The target is a DUF4242 domain-containing protein, and the starting design is a 91-residue minibinder. Everything below is prediction: the poses are modelled, and the effect of each replacement was judged by computation on the interface, with no experiment behind it.

Target sequence: MPTFLDSHPMGPVEEEALKQAQKSPTDEFGITHKNILYNKQENKVFCILDAPNKEAVENSHQKLGMKCDWVIEVQTTA

Starting design: SRRRRILERAVRRLRRNFPAVKDARAEGDRISFRVRGHEITFPAEASMSDDELREFAEGVLEFARFLNRMVRARAAGRSDDYAADFSLLNQ

A model of the two together, with the target as the first chain:
Amino acid sequence: MPTFLDSHPMGPVEEEALKQAQKSPTDEFGITHKNILYNKQENKVFCILDAPNKEAVENSHQKLGMKCDWVIEVQTTA
Amino acid sequence: SRRRRILERAVRRLRRNFPAVKDARAEGDRISFRVRGHEITFPAEASMSDDELREFAEGVLEFARFLNRMVRARAAGRSDDYAADFSLLNQ
């Protein structure tokens, strides 16, 4: 399953919600969060996640009321 | 080529601006770098236009800037400003 990196503002989302999303099981779009990196002062979130495709990433975020600024496929060495 | 120049410019910006980012390089249509011992590769799609490739490169740079700030903040004892350790993809 491909891995993606997305970027979007943090907006009104609370830190605790991001921590819970990172621990959540695979969602209805097939998304599993591997890591969520964020900083409230910078108003920025980066999600590293496994998903079947970019559309699934975008749809999952849209259901939560968020829009990704961009989505890029990534590969990591373990 | 113009695509190669776009990617190579991004790599020079990575090397110059972000001390926490190591071994930044372009290989074909891919940008790779390493942070805290972990390598990340960003493959550009062959179908990207020059403008899309520039946007791709800016996204890579934006992420690298964030990682560099996170590493520097942790080293300065301000790790609470950033959640999550990039140390990998973390298990």
């Amino acid at each position: 399953m491909p891995t993606f990196l997305d970027s979007h503002p943090m907006g009104p989302v609370e830190e605790e919600a991001l921590k819970q999303a990172q621990k959540s099981p695979t969602d209805e779009f097939g998304i599993t969060h591997k890591n969520i990196l964020y900083n409230k002062q910078e108003n920025k979130v980066f999600c590293i996640l496994d998903a079947p495709n970019k559309e699934a990433v975008e749809n999952s975020h849209q259901k939560l009321g968020m829009k990704c600024d961009w989505v890029i496929e990534v590969q990591t060495t373990a | 080529s113009r695509r190669r120049r776009i990617l190579e410019r991004a790599v020079r910006r990575l090397r110059r601006n972000f001390p926490a980012v190591k071994d930044a390089r372009a290989e074909g249509d891919r940008i790779s770098f390493r942070v805290r011992g972990h390598e990340i590769t960003f493959p550009a799609e062959a179908s990207m236009s020059d403008d899309e490739l520039r946007e791709f490169a800016e996204g890579v740079l934006e992420f690298a800037r964030f990682l560099n700030r996170m590493v520097r903040a942790r080293a300065a004892g301000r790790s609470d400003d950033y959640a999550a350790d990039f140390s990998l993809l973390n298990q």

The starting design meets the target with three pieces. Its third strand runs alongside a target strand, with backbone H-bonds from E39 to target T77 and from T41 to target Q75, while F42 rests on target I72 and V74. Its second helix lays down a greasy stripe: F56, F63, F66 and M70 cover target I72, L5, F46 and L37, among others. Charged residues flank that stripe, with E62 reaching target K44 and R69 reaching target E42. Finally, a C-terminal loop passes target Y38 and N39, where A83 makes a backbone H-bond to Y38, and F86 leans on target L37.

Each candidate below changes one or two binder residues of the best design so far, which is called the template.

### H38N

Does H38N sacrifice binding strength? No, predicted strength improves, and N38 enters the template. Position 38 lies at the start of the binder's third strand, near the end of the target chain. Neither the histidine nor the asparagine holds a steady contact with the target in this comparison. The one visible gain is next door but one along the strand's far end, where P43 now touches target E73. That is a thin basis for an improvement, and the contacts don't really explain it.

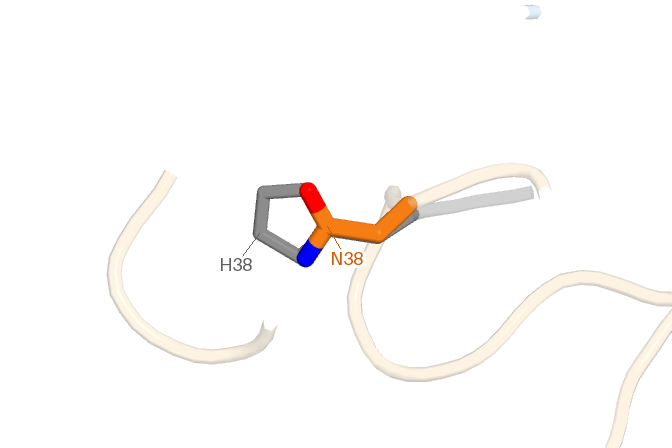
Close-up of H38N, with the old side chain gray and the new one orange; target residues would be blue, but none is close enough to be drawn. Each close-up shows one of several predicted models, with close polar atoms joined by dashes; a bond that most other predictions lack is treated as absent in the text.

### D85T and F86K

True or false: relative to the template, D85T with F86K would favor binding to the target? True, according to the model, and both replacements are carried forward. These neighbors sit in the C-terminal loop. D85 makes only glancing contact with target Q22 and N35, and F86 lies against target N35 and L37. After the change, T85 nestles among target L18, K19, Q22 and I36, its side chain H-bonds to Q22 and N35, and its backbone pairs with that of I36. K86 gives up the contact with L37 but rests on Q22 and makes a backbone H-bond to N35. A likely reason is that threonine, small and uncharged, suits this mixed polar and greasy patch better than a charged aspartate. The two changes came together, so the gain can't be divided between them.

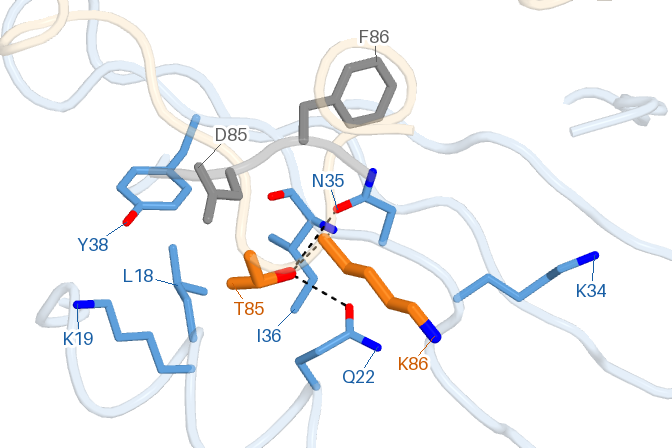
D85T and F86K, with the old binder laid onto the new pose, alongside target residues L18, K19, Q22, K34, N35, I36 and Y38.

### T41Y and A83V

Is T41Y with A83V deleterious to binding of the target? No, it is predicted to be neutral, and the template stays as it was. T41 sits mid-strand, paired through its backbone with target Q75; Y41 keeps that pairing and adds side-chain contact with Q75 and T77. In the loop, V83 does just what A83 did, holding its backbone H-bond to target Y38 and touching the same residue. Meanwhile R30, F42 and P43 each lose a contact elsewhere. The tyrosine's extra surface may simply be offset by those losses.

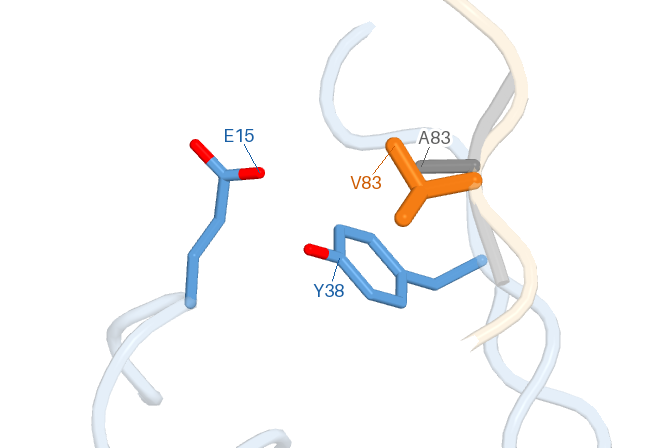
Close-up of A83V, with target residues E15 and Y38.

### F42Y and S87E

Rate F42Y with S87E as positive, negative, or null for affinity. Null, most likely, by the computed ranking, so neither is kept. F42 points from the third strand onto target L5, I72 and V74. Y42 still covers I72 and V74 but no longer reaches L5, and the added hydroxyl finds no H-bond on the target. In the loop, S87 and E87 both only graze target N35. The aromatic ring is common to both versions of position 42, which may be why so little changes.

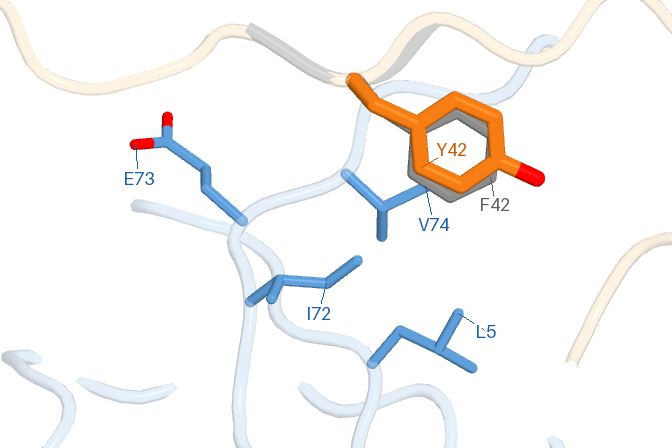
Close-up of F42Y, with target residues L5, I72, E73 and V74.

### P43L and L88F

Give me a call on P43L with L88F: keep, cut, or indifferent? Keep; predicted binding improves, and both join the template. P43 sits on the third strand against target E73 and Q75. L43 holds those contacts, adds V74, and gains a backbone-to-backbone H-bond with E73. Proline has no backbone NH to offer, so its removal plausibly lets the strand pair more fully with the target. Near the binder's C-terminus, L88 touches target I48, and F88 spreads over L37 as well. A few contacts disappear elsewhere, including the one between R30 and Q75. This pair alone doesn't show which replacement matters more.

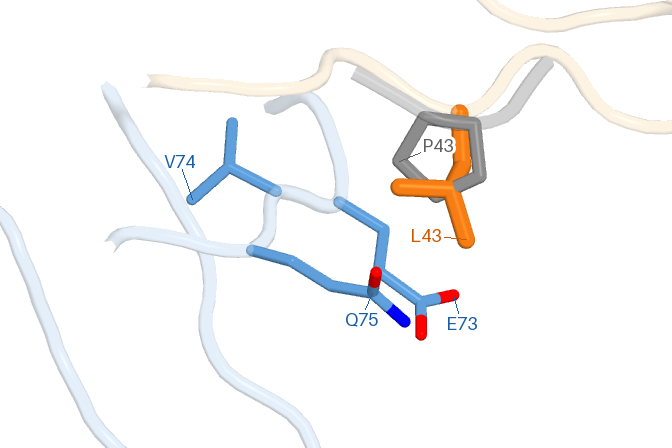
Close-up of P43L, with target residues E73, V74 and Q75.

### M48F and D81E

Is binding to the target diminished in the M48F, D81E variant? No, it is undiminished in the prediction, but not enhanced either, so the template stands. Both positions are in loops at the edge of the interface. M48 and F48 alike only brush target K54. D81 hovers near target Y38, N39 and Q41, while E81 settles into a backbone H-bond to N39. That bond doesn't use the new side chain, and at such a marginal spot it seems to count for little.

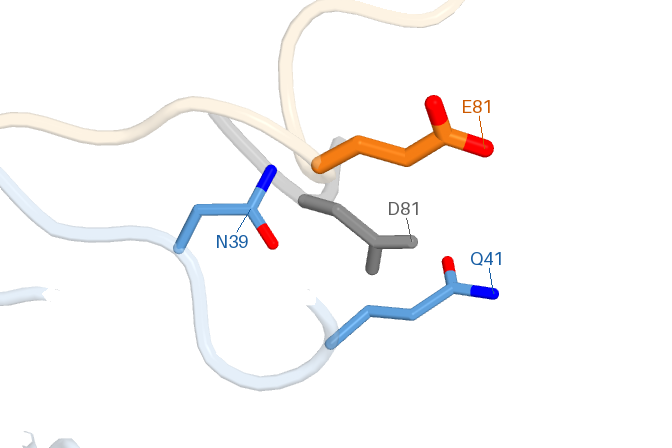
Close-up of D81E, with target residues N39 and Q41.

### F88L

Does F88L sacrifice binding strength? No, predicted strength is preserved, though with no gain to carry forward. This puts the earlier leucine back at position 88 while L43 stays. F88 covers target L37 and I48; L88 keeps L37 and lets I48 go, and F63 in the helix also loses its touch on L37. The flat result is informative: with leucine here the design ranks about as well as with phenylalanine, which suggests that P43L supplied most of the gain when the two arrived together.

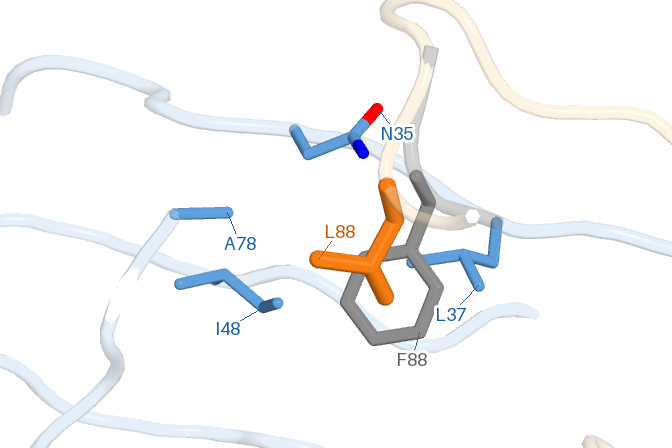
Close-up of F88L, with target residues N35, L37, I48 and A78.

### M48F and E62N

True or false: relative to the template, M48F with E62N would favor binding to the target? False; binding is predicted to be unaffected, and neither is adopted. E62, on the second helix, looks like a linchpin: it forms a salt bridge with target K44, H-bonds to S7 and W70, and lies against F46 and W70. N62 keeps only the contacts with F46 and W70. F48 still merely brushes K54. Asparagine is shorter and uncharged, so losing the salt bridge makes sense; that the ranking barely moves is something the contacts don't explain.

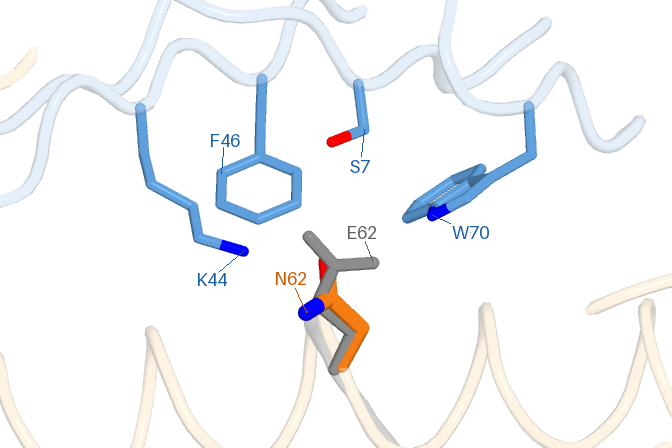
Close-up of E62N, with target residues S7, K44, F46 and W70.

### F88M

Is F88M deleterious to binding of the target? No, the model calls it neutral, and F88 remains. Like leucine, M88 stays on target L37 and gives up I48. Any of these three greasy side chains appears to serve at this position, perhaps because L37 asks only for hydrophobic cover.

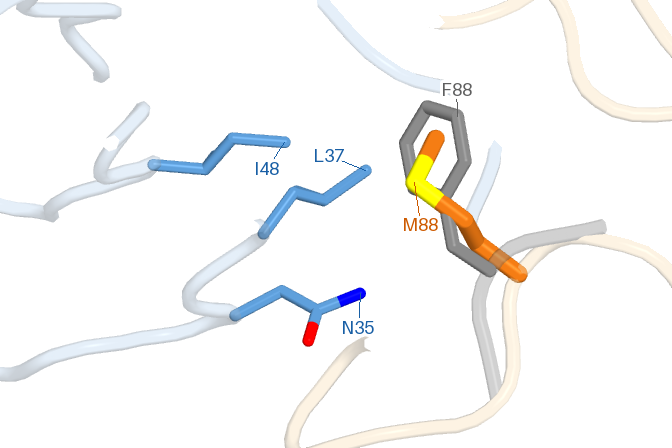
Close-up of F88M, with target residues N35, L37 and I48.

### I40N

Rate I40N as positive, negative, or null for affinity. Null, most likely, in the computed comparison, and the template is unchanged. I40 sits on the third strand, touching target V74 and T76. N40 trades that greasy contact for an H-bond to T76. F42 picks up target L5, while T85 loses its H-bond to Q22. One polar contact in place of a modest hydrophobic one looks like an even exchange.

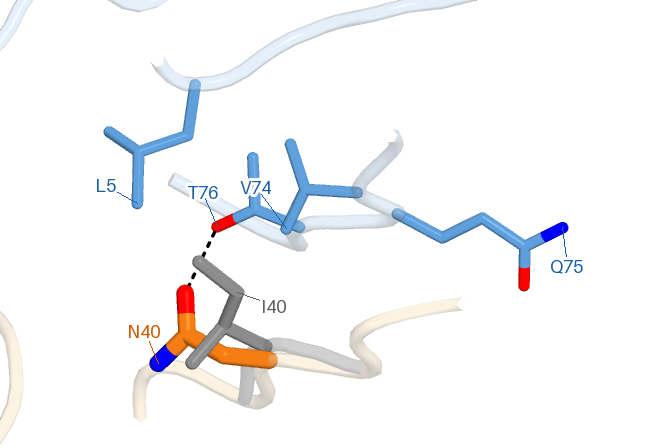
Close-up of I40N, with target residues L5, V74, Q75 and T76.

### E39Q

Give me a call on E39Q: keep, cut, or indifferent? Indifferent; predicted binding is flat, so E39 stays. The strand residue is tied to target T77 through its backbone, and Q39 retains that tie while its side chain also settles against T77. Glutamine is glutamate's size without the charge, and no charged partner on the target was relying on that charge.

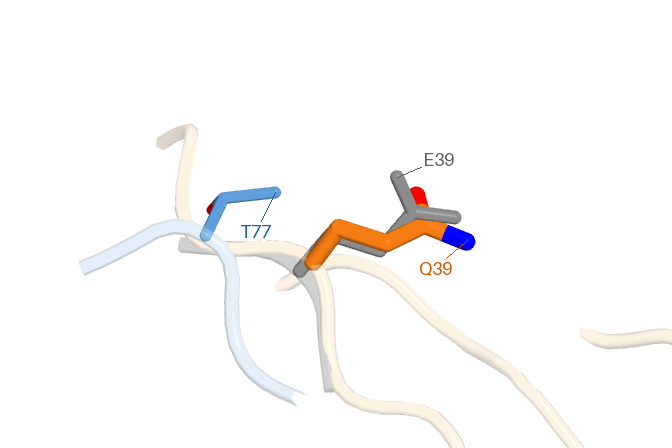
Close-up of E39Q, with target residue T77.

### A83F

Is binding to the target diminished in the A83F variant? No, it is undiminished by prediction, and also no better, so A83 stays. F83 keeps the backbone H-bond to target Y38 and the contact with that residue, and the much larger ring reaches no new steady partner. The backbone seems to do the main work here.

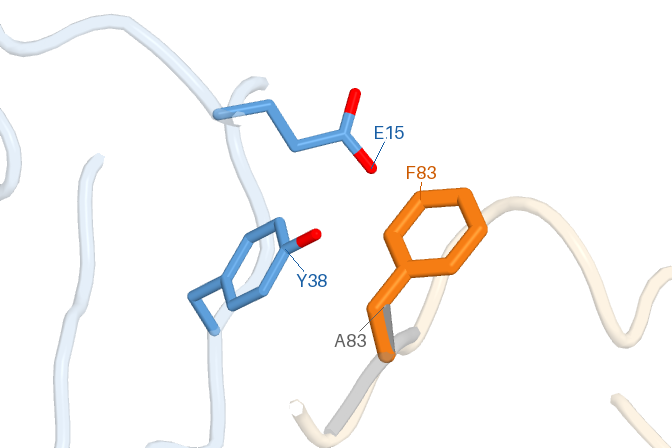
Close-up of A83F, with target residues E15 and Y38.

### I40A

Does I40A sacrifice binding strength? No, predicted strength is preserved, and the template holds. A40 is too small to do more than skim target V74, Q75 and T76. F42 gains target L5, and F63 loses L37. With isoleucine, asparagine and alanine ranking alike, this side chain looks like a minor contributor.

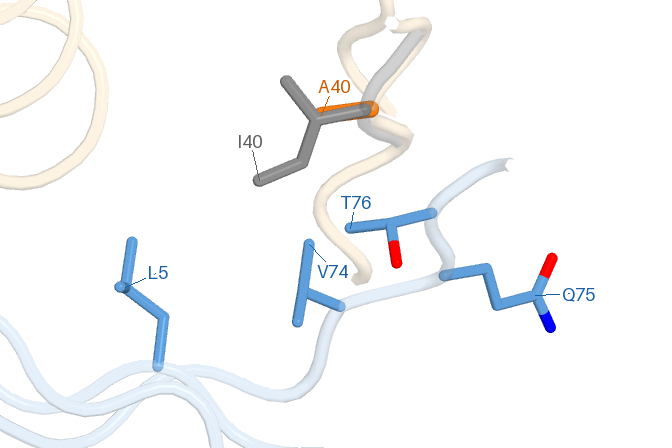
Close-up of I40A, with target residues L5, V74, Q75 and T76.

### L43N and F66Y

True or false: relative to the template, L43N with F66Y would favor binding to the target? False; the model expects binding to be unaffected. N43 keeps the backbone pairing with target E73 and gains an H-bond to Q75, but drops V74. On the helix, F66 covers target L37, Y38, N39 and F46; Y66 leaves L37 and H-bonds to the backbone of Y38 instead. Both swaps exchange greasy contact for polar contact, which may be why they roughly balance.

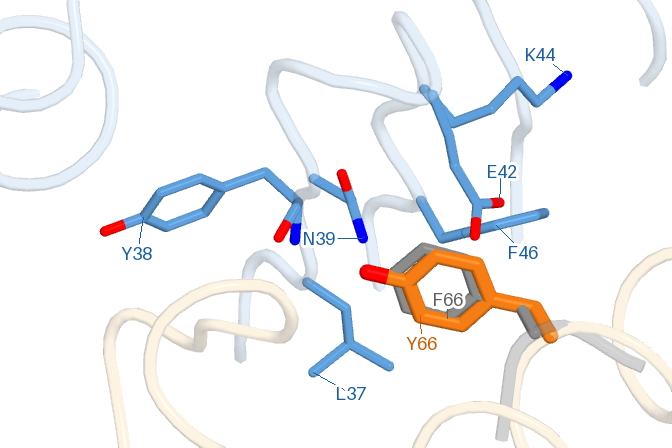
Close-up of F66Y, with target residues L37, Y38, N39, E42, K44 and F46.

### L43D and F88Y

Is L43D with F88Y deleterious to binding of the target? No, it is predicted to be neutral, and the template persists. D43 keeps the backbone pairing with target E73 and H-bonds to Q75, yet it places a negative charge close to E73's own. Y88 covers L37 and I48 as F88 does, and adds A78. Repulsion at one site may be offset by gains at the other, but the pair can't settle that.

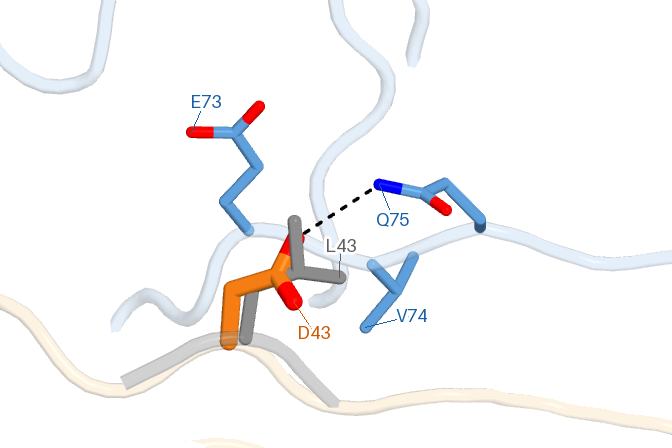
Close-up of L43D, with target residues E73, V74 and Q75.

### E39M and F56L

Rate E39M with F56L as positive, negative, or null for affinity. Null, most likely, on the computed ranking. M39 preserves the backbone pairing with target T77, and L56, on the second helix, still covers target I72 as F56 does. Both sites keep their essential contact, which fits a flat result.

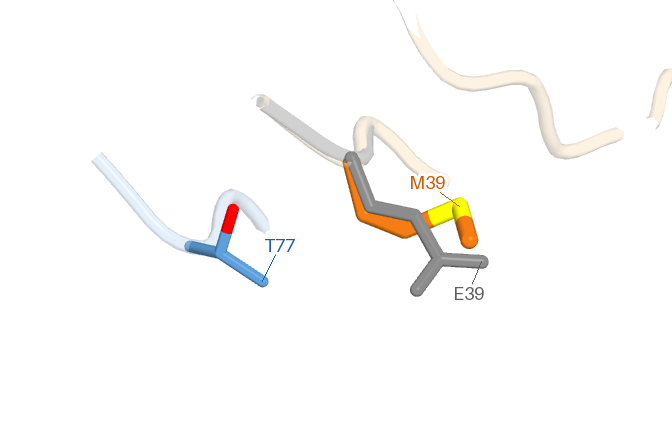
Close-up of E39M, with target residue T77.

### E45M

Give me a call on E45M: keep, cut, or indifferent? Indifferent; predicted binding is flat, and E45 stays. This loop glutamate forms a salt bridge with target K54, whereas M45 finds no steady contact at all. T85 also loses its H-bond to Q22. A lone salt bridge at the rim may be worth little, since water competes for both charges.

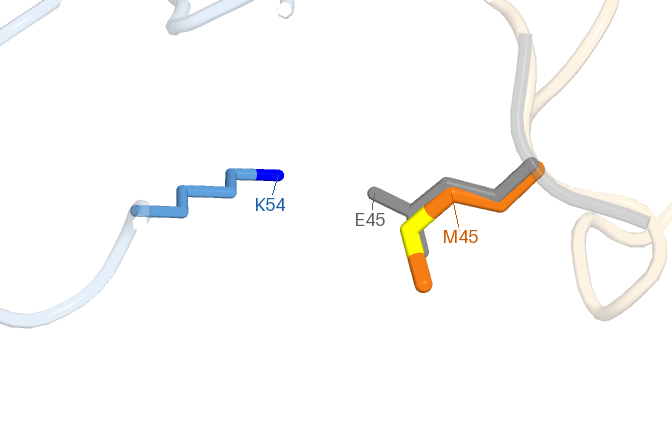
Close-up of E45M, with target residue K54.

### The final design

The best design is therefore the template that took shape with P43L and L88F, also carrying H38N, D85T and F86K. It is predicted to rank far better than the start, with a confidently modelled interface. In this final pose N38 does find partners, H-bonding to target T77 and to the backbone of A78.

Final design: SRRRRILERAVRRLRRNFPAVKDARAEGDRISFRVRGNEITFLAEASMSDDELREFAEGVLEFARFLNRMVRARAAGRSDDYAATKSFLNQ

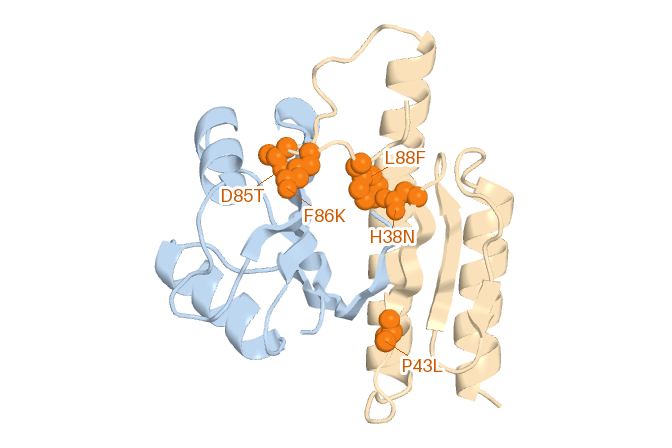
The whole final complex, with the target pale blue, the binder pale orange, and the side chains that differ from the start shown as orange spheres.

### What this target wants from a binder

The predictions favor a strand that pairs cleanly with target residues 73 to 77. Backbone H-bonds at 39, 41 and 43 carry that edge, and position 43 should be a residue that can join in, which proline cannot. Leucine is the best choice seen there; asparagine and aspartate, each tried with a second change, gained nothing further. Side chains at 39 and 40 look flexible, and position 38 favors asparagine over histidine for reasons that remain unclear.

On the helix, the predictions favor hydrophobic side chains at 56, 63, 66 and 70, facing target I72, L5, F46 and L37. Leucine at 56 and tyrosine at 66 ranked level, though each was tested alongside another change. An aromatic at 42 fits over I72 and V74, and position 88 accepts several greasy residues over L37.

In the C-terminal loop, threonine at 85 with lysine at 86 is the favored pair, making polar contacts with Q22 and N35 while threonine also fits against L18 and I36. At 83 the backbone H-bond to Y38 matters more than the side chain's size.

As for what to avoid, no candidate ranked clearly worse than its template, so the warnings are mild: proline at 43, an aspartate at 85 that barely engages, and trust in salt bridges alone. Those from E62 and E45 look persuasive, yet the predictions hardly change without them.